A tryptophan, the largest of the amino acids, sits on a strand of the target, a DUF1902 domain-containing protein from Rhodoferax sp. Around it lies a mix of small hydrophobic, polar and charged side chains. The binder is a 120-residue nanobody. All structures and binding outcomes here come from a predictive model, with nothing measured.

Target sequence: MYRVGFPGWKIAARAGFPLHLRVAVHHDPEVDVYWATSTDLRGLVVEAKTMDALVNEVQCGIDTLLEDMFPSSAPIQPVTDLRIDRSVCAA

Starting binder: QVQLQESGGGLVQPGGSLRLSCAASGSSLRPATVGWYRQTPGNQRELVATILRDGDADYADSLKGRFTISRENAENTVYLQMNSLKPEDTAIYYCKYYFVDPDYRFLYVWGQGTQVTVSS

Here is the predicted structure of the unmutated complex.
Amino acid sequence: MYRVGFPGWKIAARAGFPLHLRVAVHHDPEVDVYWATSTDLRGLVVEAKTMDALVNEVQCGIDTLLEDMFPSSAPIQPVTDLRIDRSVCAA
Amino acid sequence: QVQLQESGGGLVQPGGSLRLSCAASGSSLRPATVGWYRQTPGNQRELVATILRDGDADYADSLKGRFTISRENAENTVYLQMNSLKPEDTAIYYCKYYFVDPDYRFLYVWGQGTQVTVSS
């Protein structure tokens, strides 16, 4: 699978190659809020109160960003790799 | 860097009202959740209210109906309206501001705290 954000990934996507996307999930139990970002797909920042809602927000966010990048093509749906990271650091 | 300025605390009679504010400045970072906490001497900080970037808010059960959290995204400011204040609400109130930096890390910063005193 070709990773989103690697050199030439947009060409691979247009050619129909399978894509892979990493998403980091963070949870702070004090506020009980979930966040997700991706270093592979910059611009993906979502926030939700439950993990179920977060997964939906991630999928919608990915779809929106990829539709903006590939407006004339069939929907591109990469395989999403969710990694749960519990660290939220002080600035 | 993110800097927080809290204000609005002070001395008030039971039954009175105060509005706390927490203003963030000095960054093009993407603000996310903001929480208000309070702390009495000898105790851990307790969560009072949270507000997500989209305005969705939650409150500690004992405080529902008396406290209202709101945000003004154009000014990067979050407010805590406290009504019907009781002596038990006497505490130092802190805002905790979560944000995403340009490297897509989730970070937070604490405000300095503002004293609220409700005396009979």

Each step makes a swap in the working design, meaning the best binder so far. Numbering runs sequentially along each chain and follows no antibody scheme.

## Step 1: T33S

Q: Is T33S a swap I'd regret ordering?

A: Probably; predicted binding gets worse. Serine keeps the hydroxyl of this CDR1 threonine but drops its methyl group. Neither version is placed reliably on the target, so contacts cannot explain the loss.

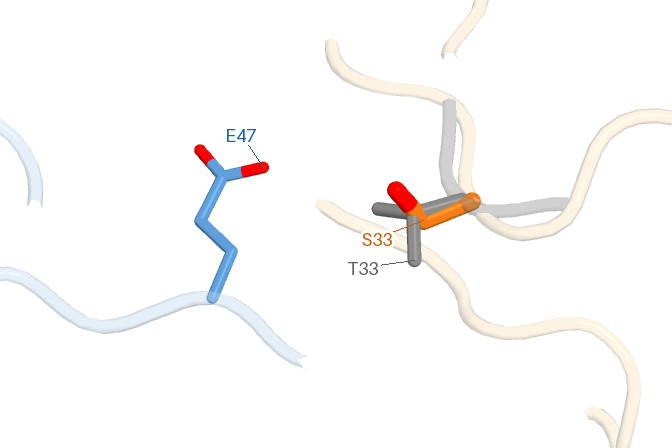
T33S near target E47, with the old binder laid onto the new pose, the old side chain gray, the new one orange and target residues blue. Dashes in these pictures mark polar contacts in a single prediction; a bond that most other predictions lack is treated as absent in the text.

## Step 2: L52F

Q: Does the binder bind the target better with L52F?

A: No, it is predicted to bind worse. A larger, flat ring replaces a branched side chain in CDR2, but with both poses uncertain, the cause stays open.

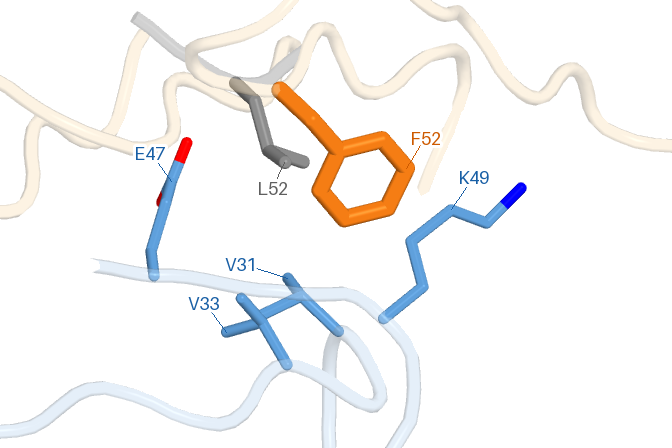
L52F with target V31, V33, E47 and K49.

## Step 3: Y98F

Q: How should Y98F rank against the working design?

A: Below it in predicted binding. This CDR3 swap removes only a hydroxyl, which suggests the group is useful, though there is no dependable pose to show a partner.

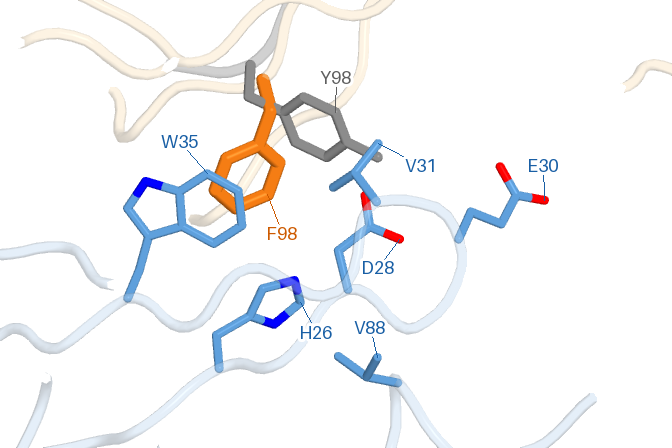
Y98F with target H26, D28, E30, V31, W35 and V88.

## Step 4: A32L

Q: Would I regret ordering A32L?

A: No, predicted binding improves greatly. With alanine at this CDR1 position the binder has no settled placement, whereas leucine rests against target W35, V45 and E47. The longer hydrophobic side chain probably covers a patch that alanine cannot reach. A32L joins the working design.

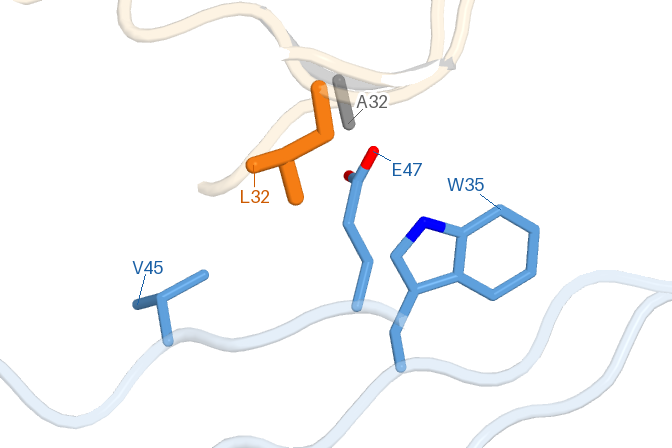
A32L with target W35, V45 and E47.

## Step 5: Y108P

Q: Is binding better with Y108P?

A: No, it is modelled as worse. In CDR3, Y108 lies along target V88, C89 and A90 and forms backbone hydrogen bonds with target C89 and A91. Proline keeps no lasting contact, and binder K96 loses its salt bridge to target D28. Proline's constrained backbone and missing amide hydrogen may suit this stretch poorly.

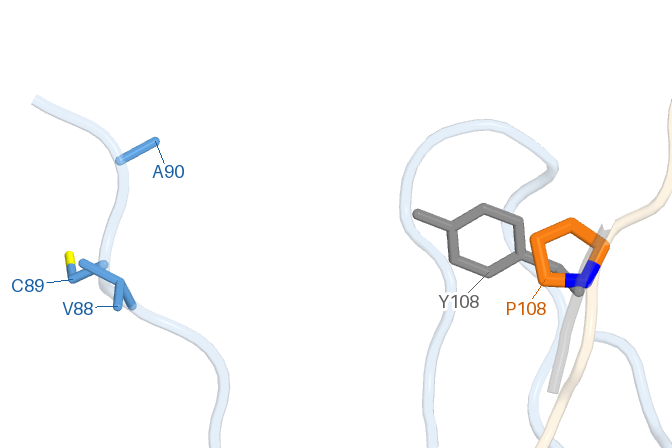
Y108P with target V88, C89 and A90.

## Step 6: D103E

Q: Where does D103E rank against the working design?

A: Level with it in predicted binding, so D103 stays. Either acid at this CDR3 position only grazes target R42, so the extra length seems to offer little.

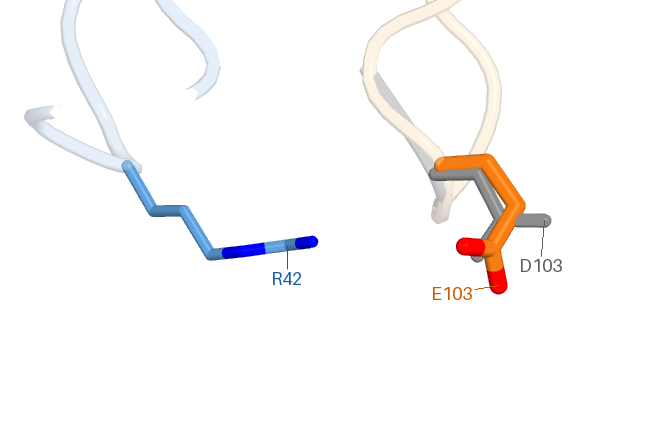
D103E with target R42.

## Step 7: Y108L

Q: Is Y108L something I'd regret ordering?

A: Not really; computed binding is about unchanged. Leucine still touches target V88 but gives up the tyrosine's other contacts, including the backbone hydrogen bonds. These appear dispensable, though the swap is not kept.

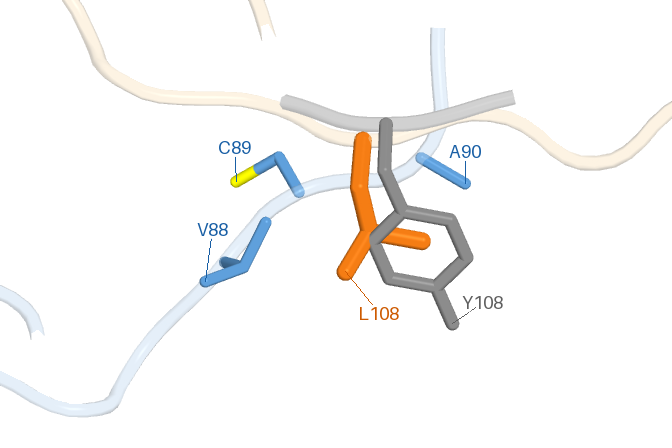
Y108L with target V88, C89 and A90.

## Step 8: Y108F

Q: Does the binder do better with Y108F?

A: No, the prediction is about the same. Phenylalanine preserves the contacts with target V88, C89 and A90 and the backbone hydrogen bonds, suggesting that the hydroxyl adds little. The working design keeps Y108.

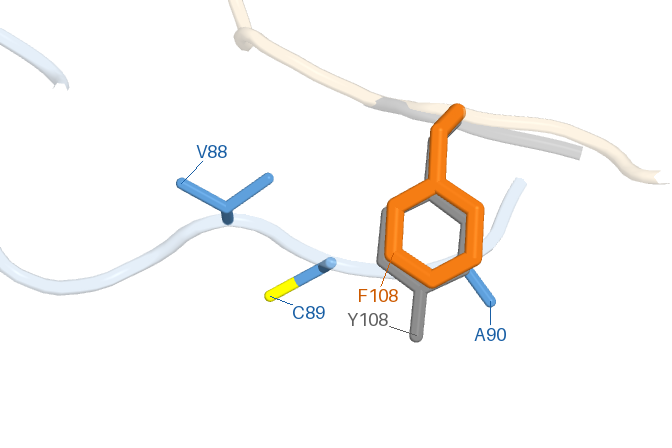
Y108F with target V88, C89 and A90.

## Step 9: K96Y

Q: How should the K96Y variant be ranked?

A: Far below the working design in predicted binding. K96, at the base of CDR3, forms salt bridges with target D28 and E30. With tyrosine there, the binder can no longer be placed reliably. A bulky neutral ring is probably a poor substitute for a positive charge facing these acids.

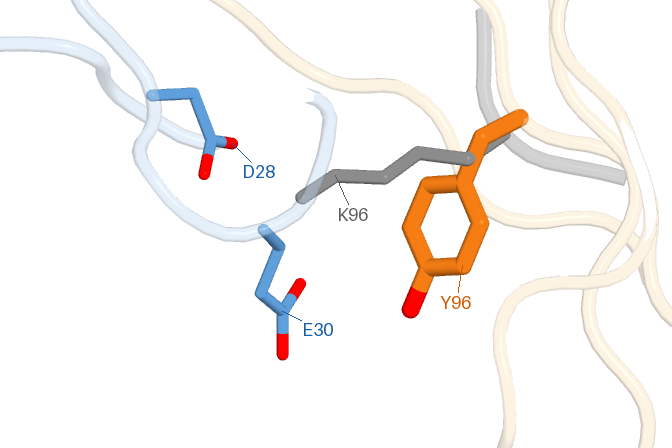
K96Y with target D28 and E30, the variant laid onto the earlier design's pose.

## Step 10: Y108D

Q: Would ordering Y108D be cause for regret?

A: Not really; expected binding stays about level, and the swap is not kept. Aspartate loses the tyrosine's hold on target V88 through A91, while binder Y104 and F106 pick up target T37. Proline causes similar changes yet fares worse, so its penalty may come from backbone shape more than from lost contacts.

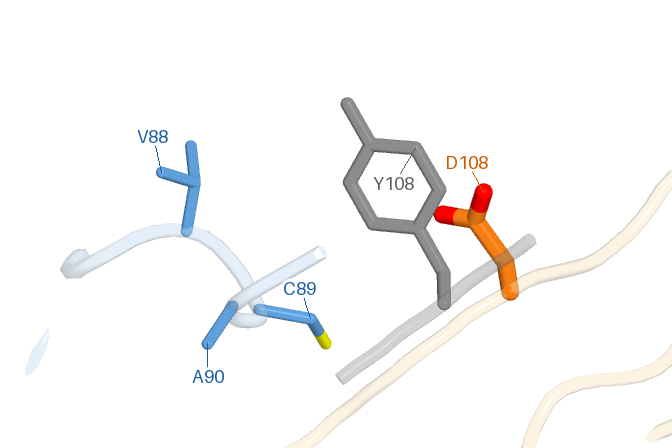
Y108D with target V88, C89 and A90.

## Step 11: Y104E

Q: Does the binder bind the target better with Y104E?

A: Yes, it is predicted to bind better. The CDR3 tyrosine leans on target R42, G43 and V45. Glutamate keeps the contact with R42 and a hydrogen bond to the G43 backbone, and adds a salt bridge to R42. Pairing these charges plausibly outweighs losing the ring. Y104E is carried forward.

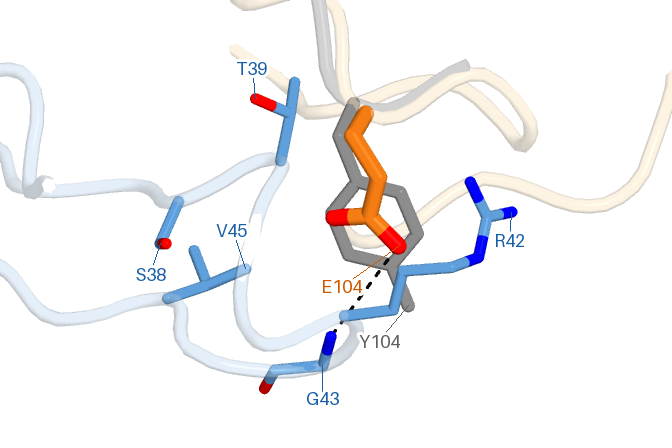
Y104E with target S38, T39, R42, G43 and V45.

## Step 12: Y98M

Q: Where should Y98M stand against the working design?

A: Far below it in modelled binding. Binder Y98 hydrogen bonds to target D28 and nestles among V31, W35 and V88. Methionine reaches only target H26 and W35, and binder E104 loses its hydrogen bond to target G43. A flexible chain apparently cannot replace a ring with a polar tip.

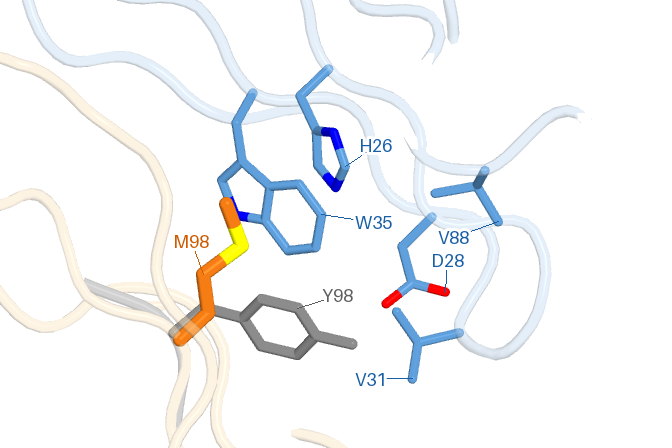
Y98M with target H26, D28, V31, W35 and V88.

## Step 13: L107E

Q: Is L107E a swap I'd regret ordering?

A: Not really; predicted binding is about the same. The CDR3 leucine touches target C89 and A91, while glutamate finds no consistent partner. These contacts near the target's chain end seem to matter little. L107 stays in the binder.

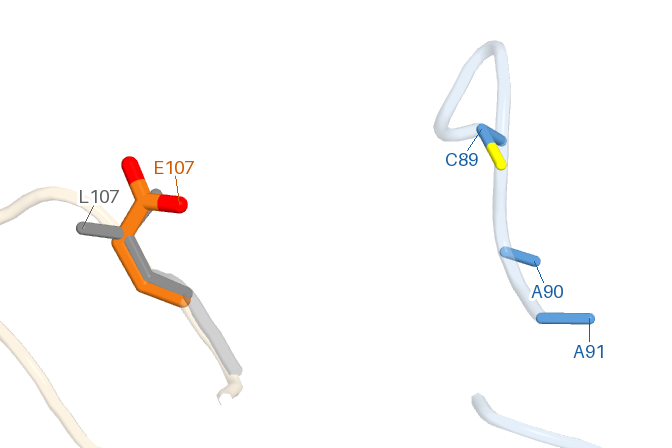
L107E with target C89, A90 and A91.

## Step 14: T50N

Q: Does T50N improve binding?

A: No, it is computed to be about the same. Threonine and asparagine at this CDR2 position both sit against target V31, so either small polar side chain appears adequate. The binder keeps T50.

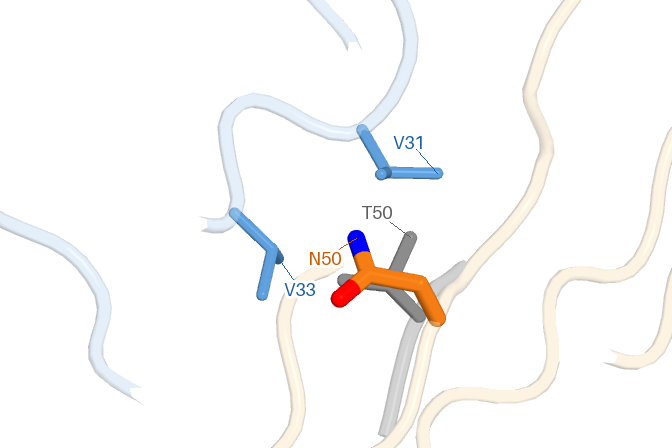
T50N with target V31 and V33.

## Step 15: L32R

Q: How should L32R rank against the working design?

A: Far below it in predicted binding. Leucine covers target W35, V45 and E47, but arginine leaves the binder without a trustworthy pose. Although target E47 offers an opposite charge, the results with alanine, leucine and arginine suggest that this spot prefers a medium-sized hydrophobic group.

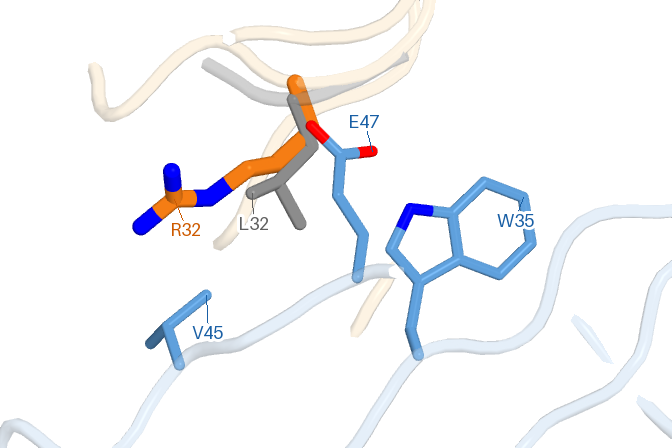
L32R with target W35, V45 and E47.

## Step 16: F106L

Q: Would I regret ordering F106L?

A: No, it improves predicted binding. Both CDR3 side chains meet target H26, W35 and V88, but leucine adds a backbone hydrogen bond with target C89. The smaller side chain may let the backbones draw closer. F106L enters the working design.

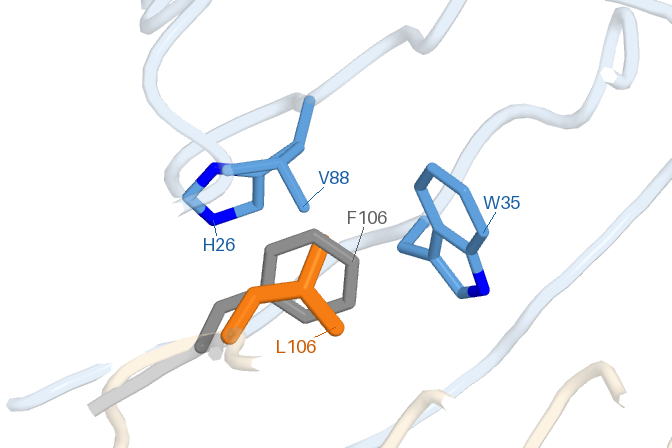
F106L with target H26, W35 and V88.

## Step 17: T33V

Q: Is binding better with T33V?

A: No, it is expected to be worse. Binder T33 touches target W35 and hydrogen bonds to W35 and E47. Valine, similar in shape, contacts target V33 and W35 and keeps a backbone bond to E47, but loses the side-chain hydrogen bonds. Since serine also fares worse, in the starting design, both hydroxyl and methyl probably contribute.

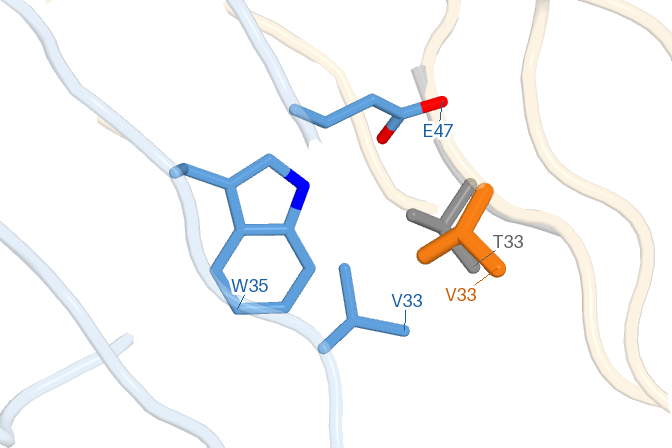
T33V with target V33, W35 and E47.

## Step 18: Y98N

Q: Where does the Y98N variant rank?

A: Far below the working design in computed binding. Asparagine retains contact with target W35 but loses V31, V88 and the hydrogen bond to D28. Taken with phenylalanine and methionine, this suggests that the position needs both tyrosine's ring and its hydroxyl.

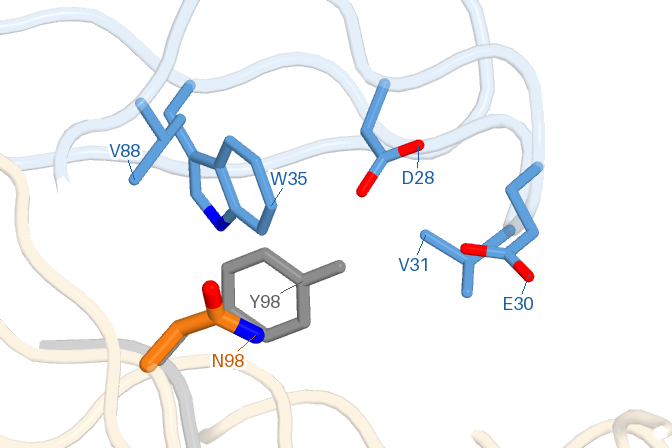
Y98N with target D28, E30, V31, W35 and V88.

## Step 19: Y108P

Q: With Y104E+F106L now in place, is Y108P something I'd regret ordering?

A: Probably; predicted binding again gets worse. Proline loses the tyrosine's contacts with target V88 through A91, and binder Y98 and F99 slip from target V88 and A91, respectively. The repeat supports the idea that this backbone accommodates proline poorly.

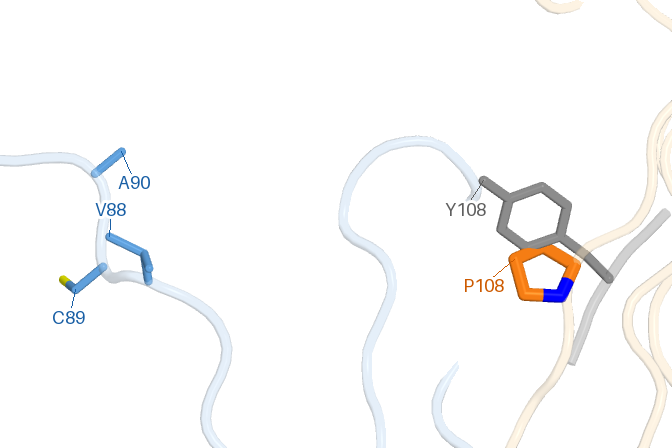
Y108P with target V88, C89 and A90.

## The final design

The best design overall is A32L+Y104E+F106L. Its predicted binding ranks far above that of the start, and its interface is modelled with moderate confidence.

Final binder: QVQLQESGGGLVQPGGSLRLSCAASGSSLRPLTVGWYRQTPGNQRELVATILRDGDADYADSLKGRFTISRENAENTVYLQMNSLKPEDTAIYYCKYYFVDPDERLLYVWGQGTQVTVSS

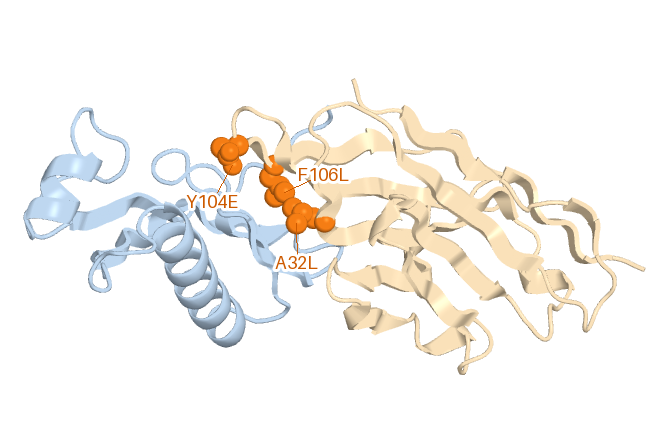
The whole final complex, with the target pale blue, the binder pale orange and the side chains changed by A32L+Y104E+F106L as orange spheres.

## What this target wants

The predictions favor a binder that surrounds target W35 with well-fitted side chains: leucine at binder positions 32 and 106, threonine at 33 to hydrogen bond with target W35 and E47, and tyrosine at 98 to reach target D28. Binder position 52 does better with leucine than phenylalanine, though that comparison comes only from the starting design.

Around this core, they favor complementary charges, with binder K96 facing target D28 and E30 and binder E104 beside target R42, although the latter salt bridge is absent from the final model. Binder D56 and D58 pair with target K49, but no swap tests them.

Binder positions 50, 103, 107 and 108 appear more forgiving. The predictions argue against proline at 108 and serine or valine at 33, and most strongly against alanine or arginine at 32, tyrosine at 96, and losing the aromatic ring at 98.